Designing a minibinder against a glyoxalase from Cryobacterium zongtaii

A helix studded with alanines and acidic residues poses an awkward chemical problem. Alanines offer little surface to grip, while nearby carboxylates are costly to shield from water. Such a helix and its neighboring loops formed the site on this Cryobacterium zongtaii glyoxalase, and a 91-residue minibinder faced it with four strands. All structures and binding effects here were computed, not measured, and may be mistaken.

Target sequence: MTLKLGFIGIVTGDMAASLAFYRALGVRIEEGLDDAPHVDAKLDDGTSLAWDTIATIRGFDPGYIAPTGGHRIALAFDKGTPAEVDAAFAELVAAGYVGHVEPWDAHWGQRYATLLDPDGNSVDLYAELSAN

Starting binder: GPLTEEEKAEIAEQVAELAEPALAEVGEEIDPSTKLAMRLRRKSPDAYNLTAVLTLELPDETILVVIFAIVTRGEDGTYDFIASVKVVRRQ

Folding the sequences together gives this model.
């Protein structure tokens, strides 16, 4: 029996805004779900993302309080090339989303950038600087 | 104070001017269908962070000109750009 990561859950205060952000990032999400209490999407590598409204979470956990302050977990998406890291960051910032850290060349060999999704979650973009 | 619409338009014209040499390097030019999206965020009383994407749709590809700049307003009312300009091809 091996441990598998089944899905990553995102709790959102605004389903429409969160889905718009992740669609703009490149996640394929079925249309017509902006007011749904729960949404699923599968990434190209088979990993699942799920979104729940705060109301949905409170149905399971009535005492749920949304976190504040700095993030403790980040999602990191491989954009394939350094140029696509820069393009994706710029496209989302130009559309009005929050750029937390502009693209830079990290000492560990990646082009790296950080966005915040509409709920303040850290979403990193990266690519290897050296193509082999 | 906040930028007027006239000031934003002036900055957008200069962004287009920054993009022209980069497009020329790949054999293209700005045309009336070219789209500009940009965002200015105040950095200091006289400076802004600019993020911009200029998009050119071609039959076989999309070309983006990605611009990150610091835009400084001078005493004479002109704008100076310290910019990174990159071309990204998709398709």
């Amino acid at each position: 029996m091996t441990l598998k990561l089944g899905f990553i859950g995102i709790v959102t205060g605004d389903m429409a805004a969160s889905l718009a952000f992740y669609r703009a990032l490149g996640v394929r999400i079925e249309e017509g779900l902006d007011d749904a209490p729960h949404v699923d999407a599968k990434l190209d590598d088979g990993t699942s993302l799920a979104w729940d409204t705060i109301a949905t979470i409170r149905g399971f956990d009535p005492g749920y309080i949304a976190p504040t302050g700095g993030h403790r977990i980040a999602l990191a998406f491989d954009k394939g090339t350094p140029a696509e890291v820069d393009a994706a960051f710029a496209e989302l910032v130009a559309a009005g989303y929050v750029g937390h850290v502009e693209p830079w060349d990290a000492h560990w060999g990646q082009r790296y950038a950080t966005l915040l999704d509409p709920d303040g979650n850290s979403v990193d973009l990266y690519a290897e600087l050296s193509a082999n | 104070g906040p930028l007027t619409e006239e000031e934003k338009a002036e900055i957008a014209e200069q962004v287009a001017e920054l993009a022209e040499p980069a497009l020329a390097e790949v054999g293209e030019e700005i045309d009336p269908s070219t789209k500009l999206a940009m965002r200015l965020r105040r950095k200091s009383p006289d400076a802004y962070n600019l993020t911009a994407v200029l998009t050119l749709e071609l039959p076989d590809e999309t070309i983006l000109v990605v611009i990150f700049a610091i835009v400084t307003r001078g005493e004479d009312g002109t704008y100076d750009f310290i910019a990174s300009v990159k071309v990204v091809r998709r398709q």

Each variant made one replacement in the binder and was compared with the working design, the best up to that point.

The first replacement was phenylalanine 68 to arginine, on the third strand. The ring had rested against the target's Asp86, Phe89, Ala90 and Pro103. The variant ranked far worse and could not be placed reliably on the target. A long, charged chain probably suited this largely nonpolar patch poorly.

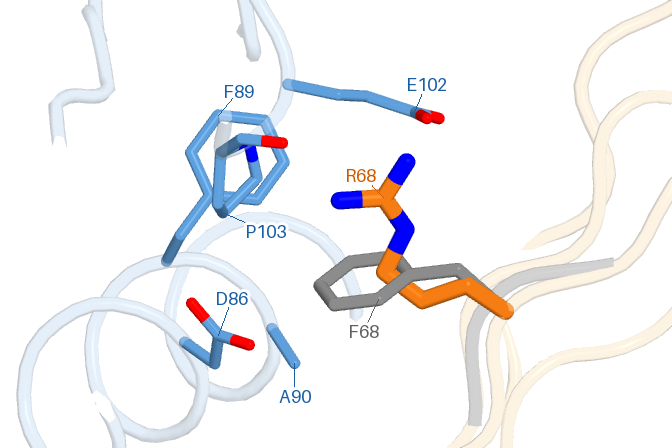
Phenylalanine 68 to arginine, overlaid near target Asp86, Phe89 and Pro103, with the old side chain gray, the new one orange and target residues blue. Each close-up shows one of several predicted models, with close polar atoms joined by dashes; the text counts only contacts that most of the models share.

On the second strand, threonine 51 to methionine changed a residue lying against target Ala90 and Val93. This was predicted to be very damaging, and no dependable complex emerged. Methionine may have been too long for the space between sheet and helix.

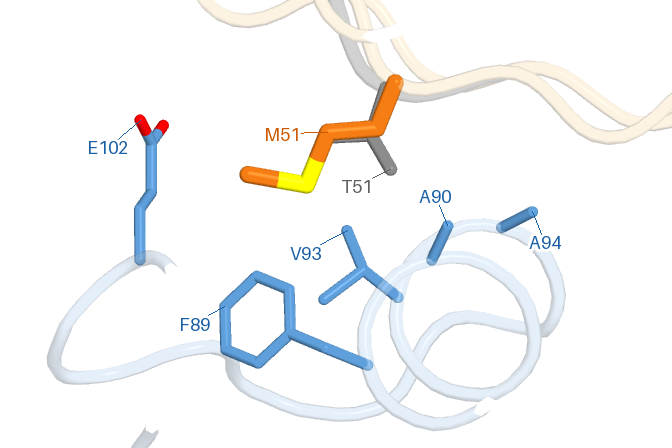
Threonine 51 to methionine, near target Ala90 and Val93.

Arginine 90 to asparagine altered a fourth-strand residue that lay along target Glu84 and formed salt bridges with both Glu84 and Glu91. Predicted affinity decreased sharply, and the binding position became uncertain. Short, neutral asparagine presumably could not replace those ion pairs.

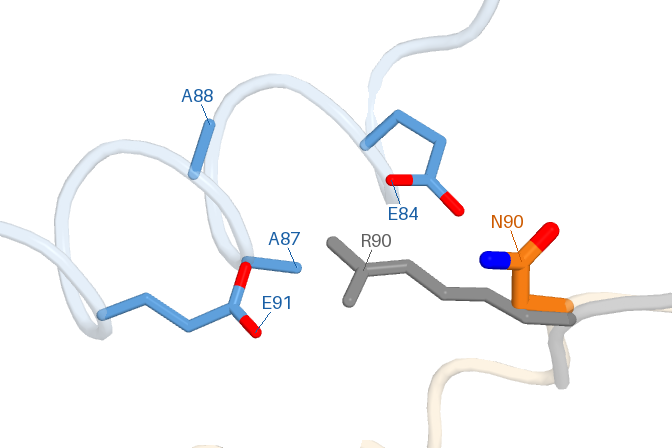
Arginine 90 to asparagine, overlaid near target Glu84 and Glu91.

Valine 88 to glutamine, on the same strand, replaced a side chain covering target Ala83 and Ala87. It ranked much worse, with no trustworthy arrangement of the two proteins. Alanine methyl groups offer an amide no hydrogen bonds, which likely made glutamine a poor partner.

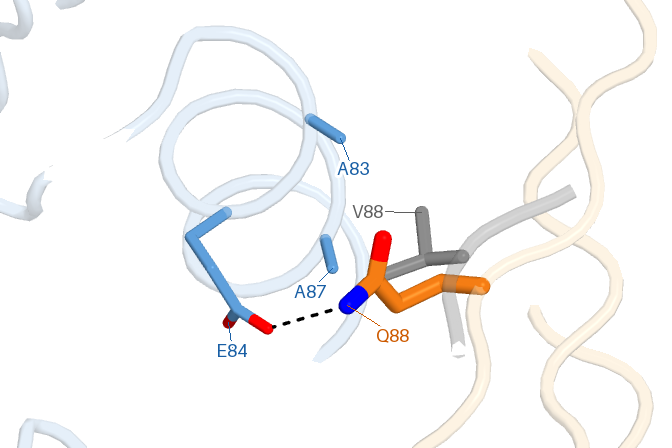
Valine 88 to glutamine, near target Ala83 and Ala87.

Arginine 39 to leucine came next, on the first strand, where arginine touched target Val93 and Gly96. The replacement was expected to hurt. Leucine kept Val93 but lost Gly96, and the binder's Val66 lost contact with target Asp86. Arginine's reach toward the loop may have helped seat the sheet.

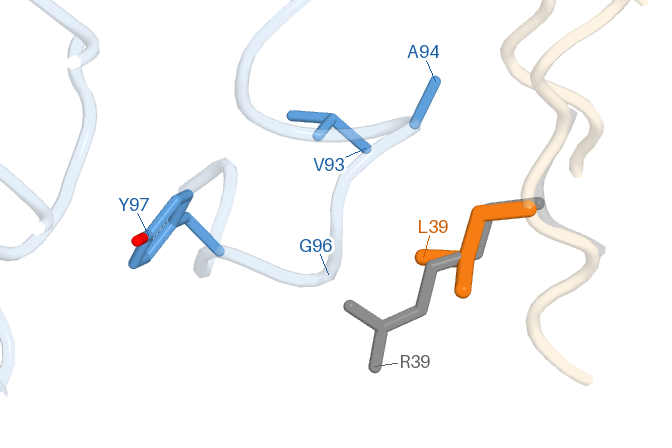
Arginine 39 to leucine, near target Val93 and Gly96.

Phenylalanine 68 to tryptophan enlarged the ring facing target Asp86, Phe89, Ala90 and Pro103. The predicted damage was severe, and the complex could not be modelled with confidence. The double ring was probably too bulky.

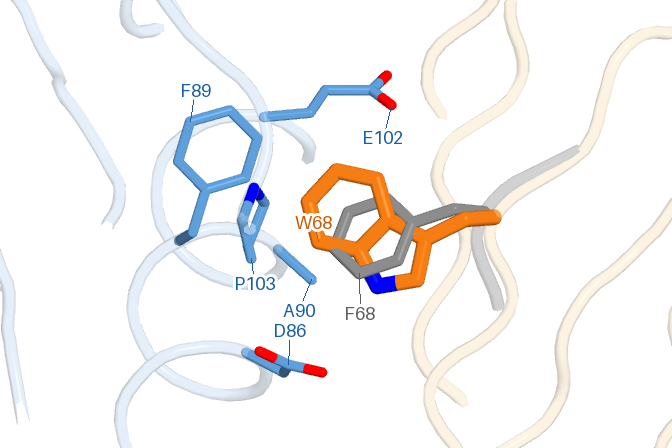
Phenylalanine 68 to tryptophan, overlaid near target Phe89, Ala90 and Pro103.

Leucine 64 to phenylalanine changed a third-strand residue resting on target Glu91. This variant ranked far worse and had no reliable placement. A rigid ring might have crowded Glu91, which also paired with the binder's Arg90.

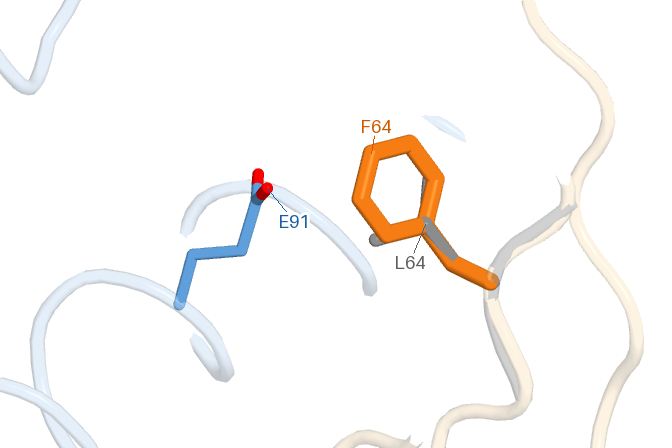
Leucine 64 to phenylalanine, overlaid beside target Glu91.

Arginine 90 to isoleucine put a hydrocarbon in place of the group bridging target Glu84 and Glu91. Predicted affinity fell steeply, leaving the binding geometry in doubt. As with asparagine, the likely cost was leaving two carboxylates without their positive partner.

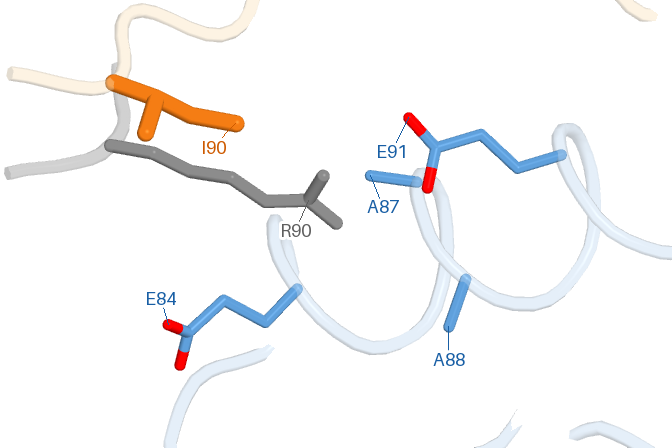
Arginine 90 to isoleucine, near target Glu84 and Glu91.

Phenylalanine 68 to tyrosine added a hydroxyl to the ring that met target Asp86, Phe89, Ala90 and Pro103. It ranked worse. Tyrosine kept all four contacts and added hydrogen bonds to the backbone of Asp86 and Ala90. Those bonds may not have repaid the cost of squeezing in a hydroxyl and stripping away its water.

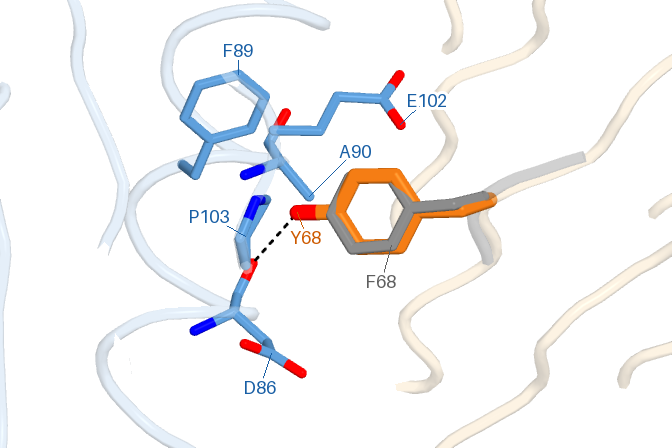
Phenylalanine 68 to tyrosine, near target Asp86, Phe89 and Ala90.

Alanine 52 to valine changed a second-strand residue that only grazed target Ala90. The replacement was predicted to be advantageous, and this variant became the working design. Valine made the same marginal contact, so the interface did not explain the gain. It may have steadied the binder itself, since valine favors strands and packs well in protein cores.

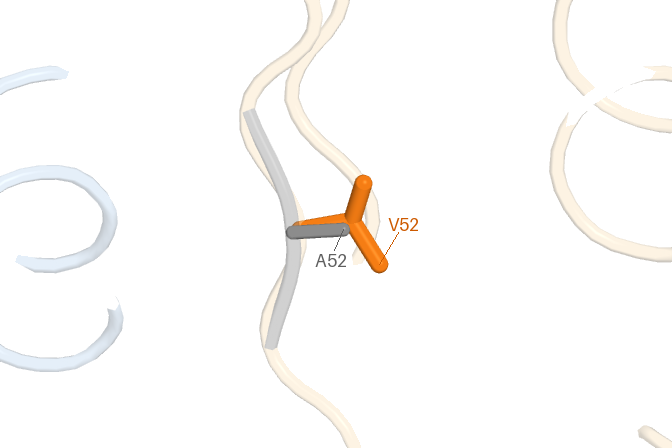
Alanine 52 to valine, with no target residue close enough to draw.

With Val52 now carried forward, arginine 39 to glutamate reversed the charge beside target Val93 and Gly96. It was expected to hurt badly, and no credible complex was found. Glutamate shortened the reach, as leucine had, and its charge was probably also unwelcome near an acidic target.

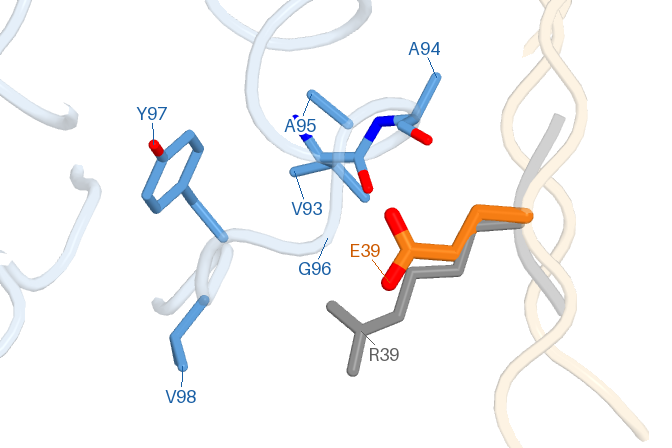
Arginine 39 to glutamate, overlaid near target Val93 and Gly96.

Phenylalanine 68 to serine removed the ring from target Asp86, Phe89, Ala90 and Pro103. This was predicted to be tolerated, ranking about level, and the working design kept phenylalanine. Serine made no lasting target contact, and the binder's Val66 lost target Asp86. However, the binder's Arg39 gained a hydrogen bond to the backbone of target Val93, while its Arg41 met Val93 and formed a salt bridge with target Glu102. These contacts apparently compensated, suggesting that position 68 could accept an empty space more easily than extra bulk.

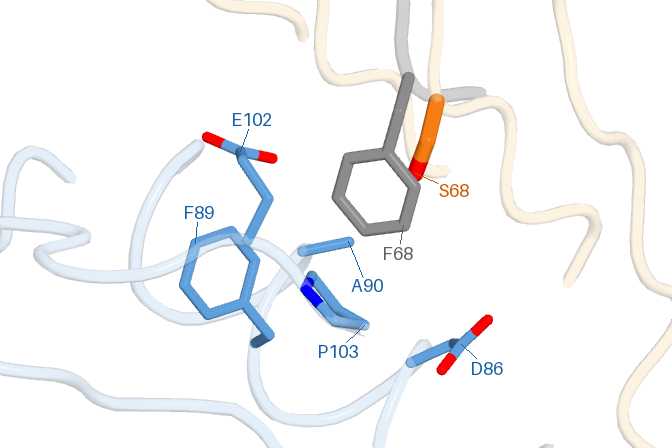
Phenylalanine 68 to serine, near target Phe89, Glu102 and Pro103.

Valine 53 to alanine trimmed a second-strand side chain touching target Ala90 and Glu91. Predicted affinity decreased. Alanine still reached both, and the binder's Leu64 and Val66 gained contacts with target Glu91 and Ala90, respectively. These neighbors seemingly could not make up for two missing methyl groups.

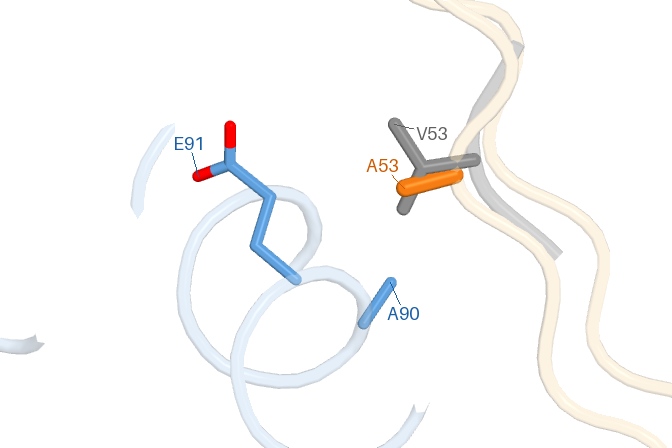
Valine 53 to alanine, beside target Ala90 and Glu91.

Phenylalanine 68 to tyrosine was tried again, now alongside Val52, at the patch formed by target Asp86, Phe89, Ala90 and Pro103. Once more it ranked worse. The same two backbone hydrogen bonds formed, while the ring's packing shifted from Asp86 to Glu102. The repeat supported the inference that the hydroxyl cost more than it returned.

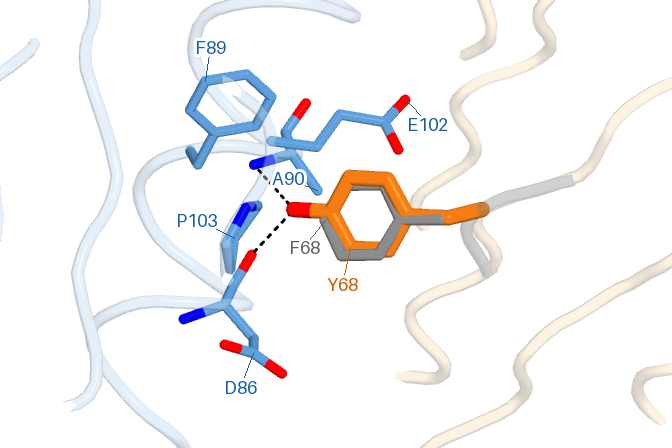
Phenylalanine 68 to tyrosine, near target Asp86, Ala90 and Glu102.

Leucine 64 to phenylalanine was also revisited, with leucine now only brushing target Ala87 and Glu91. It was predicted to be highly damaging, and the placement was again unreliable. Even a light contact, it seemed, did not mean there was room for a ring.

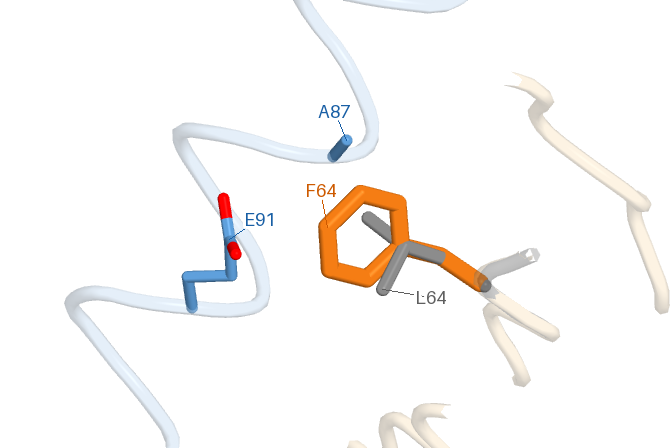
Leucine 64 to phenylalanine, overlaid near target Ala87 and Glu91.

Valine 52 to threonine exchanged a methyl for a hydroxyl in a residue that scarcely reached target Ala90. The variant ranked far worse. That faint contact persisted and the binder's Leu64 gained packing on target Glu91, neither of which explained the drop. Because threonine has nearly valine's shape, the result suggested that this position needed nonpolar bulk, perhaps for the binder's own fold.

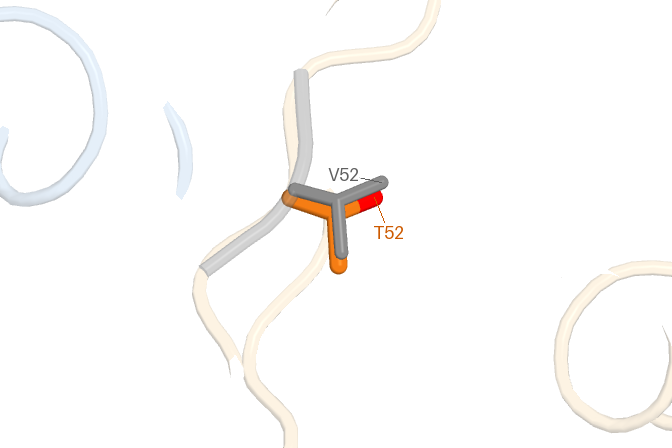
Valine 52 to threonine, with no target residue near enough to show.

Arginine 90 to tyrosine offered a ring and a hydroxyl in place of the salt bridges to target Glu84 and Glu91. Predicted affinity decreased greatly, and no convincing arrangement was obtained. Three chemically different neutral residues had now fared alike, pointing to a need for arginine's charge and reach.

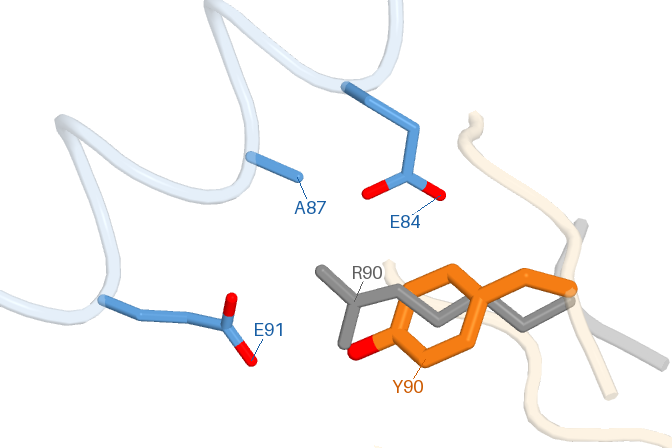
Arginine 90 to tyrosine, overlaid near target Glu84 and Glu91.

Lysine 86 to glutamate reversed a fourth-strand charge that formed a salt bridge with target Asp86 but also sat near target Arg111. The replacement was expected to help, and the variant became the working design. Glutamate lay against target Ala83 and Asp86, despite sharing the latter's charge. The added packing and relief from Arg111 repulsion may have outweighed the lost bridge, although the contacts did not settle this.

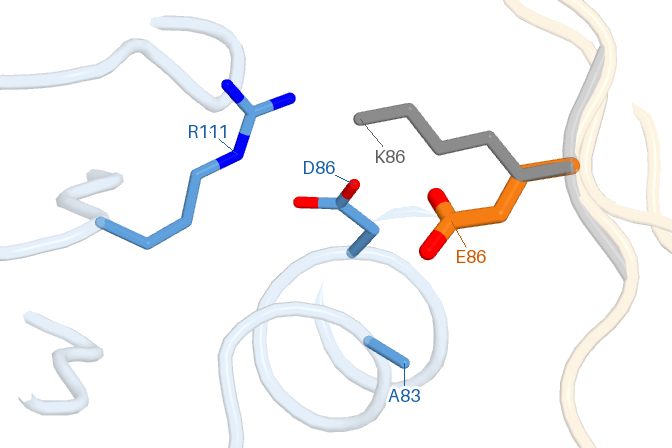
Lysine 86 to glutamate, near target Ala83, Asp86 and Arg111.

The best design overall thus carried alanine 52 to valine and lysine 86 to glutamate. It ranked better than the starting binder, and its interface was predicted with confidence.

Final binder: GPLTEEEKAEIAEQVAELAEPALAEVGEEIDPSTKLAMRLRRKSPDAYNLTVVLTLELPDETILVVIFAIVTRGEDGTYDFIASVEVVRRQ

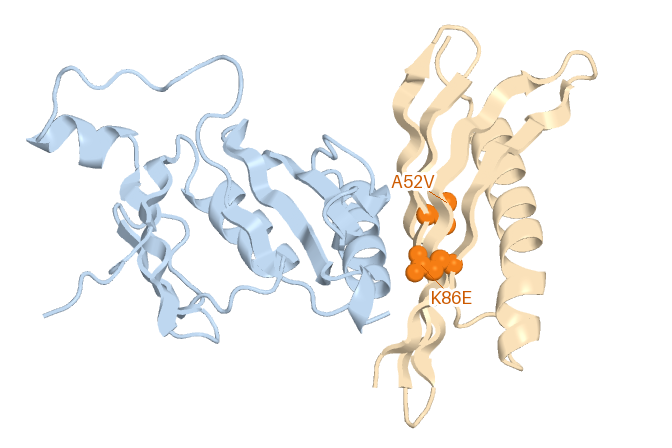
The final complex, with the target pale blue, the binder pale orange and the replaced side chains as orange spheres.

For this target, the predictions favored compact side chains over the helix: binder Thr51 against target Ala90 and Val93, Val53 against Ala90 and Glu91, and Val88 against Ala83 and Ala87. Binder Val66 also covered target Ala87 but was never varied. Around these, they favored arginine at binder position 90 to pair with target Glu84 and Glu91, arginine at 39 beside target Val93, and glutamate over lysine at 86. Phenylalanine suited binder position 68, against target Phe89 and Pro103, though serine ranked similarly. Valine was preferred at 52 despite hardly meeting the target.

The predictions argued against enlarging binder positions 51, 64 and 68, shrinking 53, putting threonine at 52 or glutamine at 88, and giving up either Arg39 or Arg90. They did not consistently reward an added hydrogen bond or a retained salt bridge, whose value appeared to depend on the space and charges around it.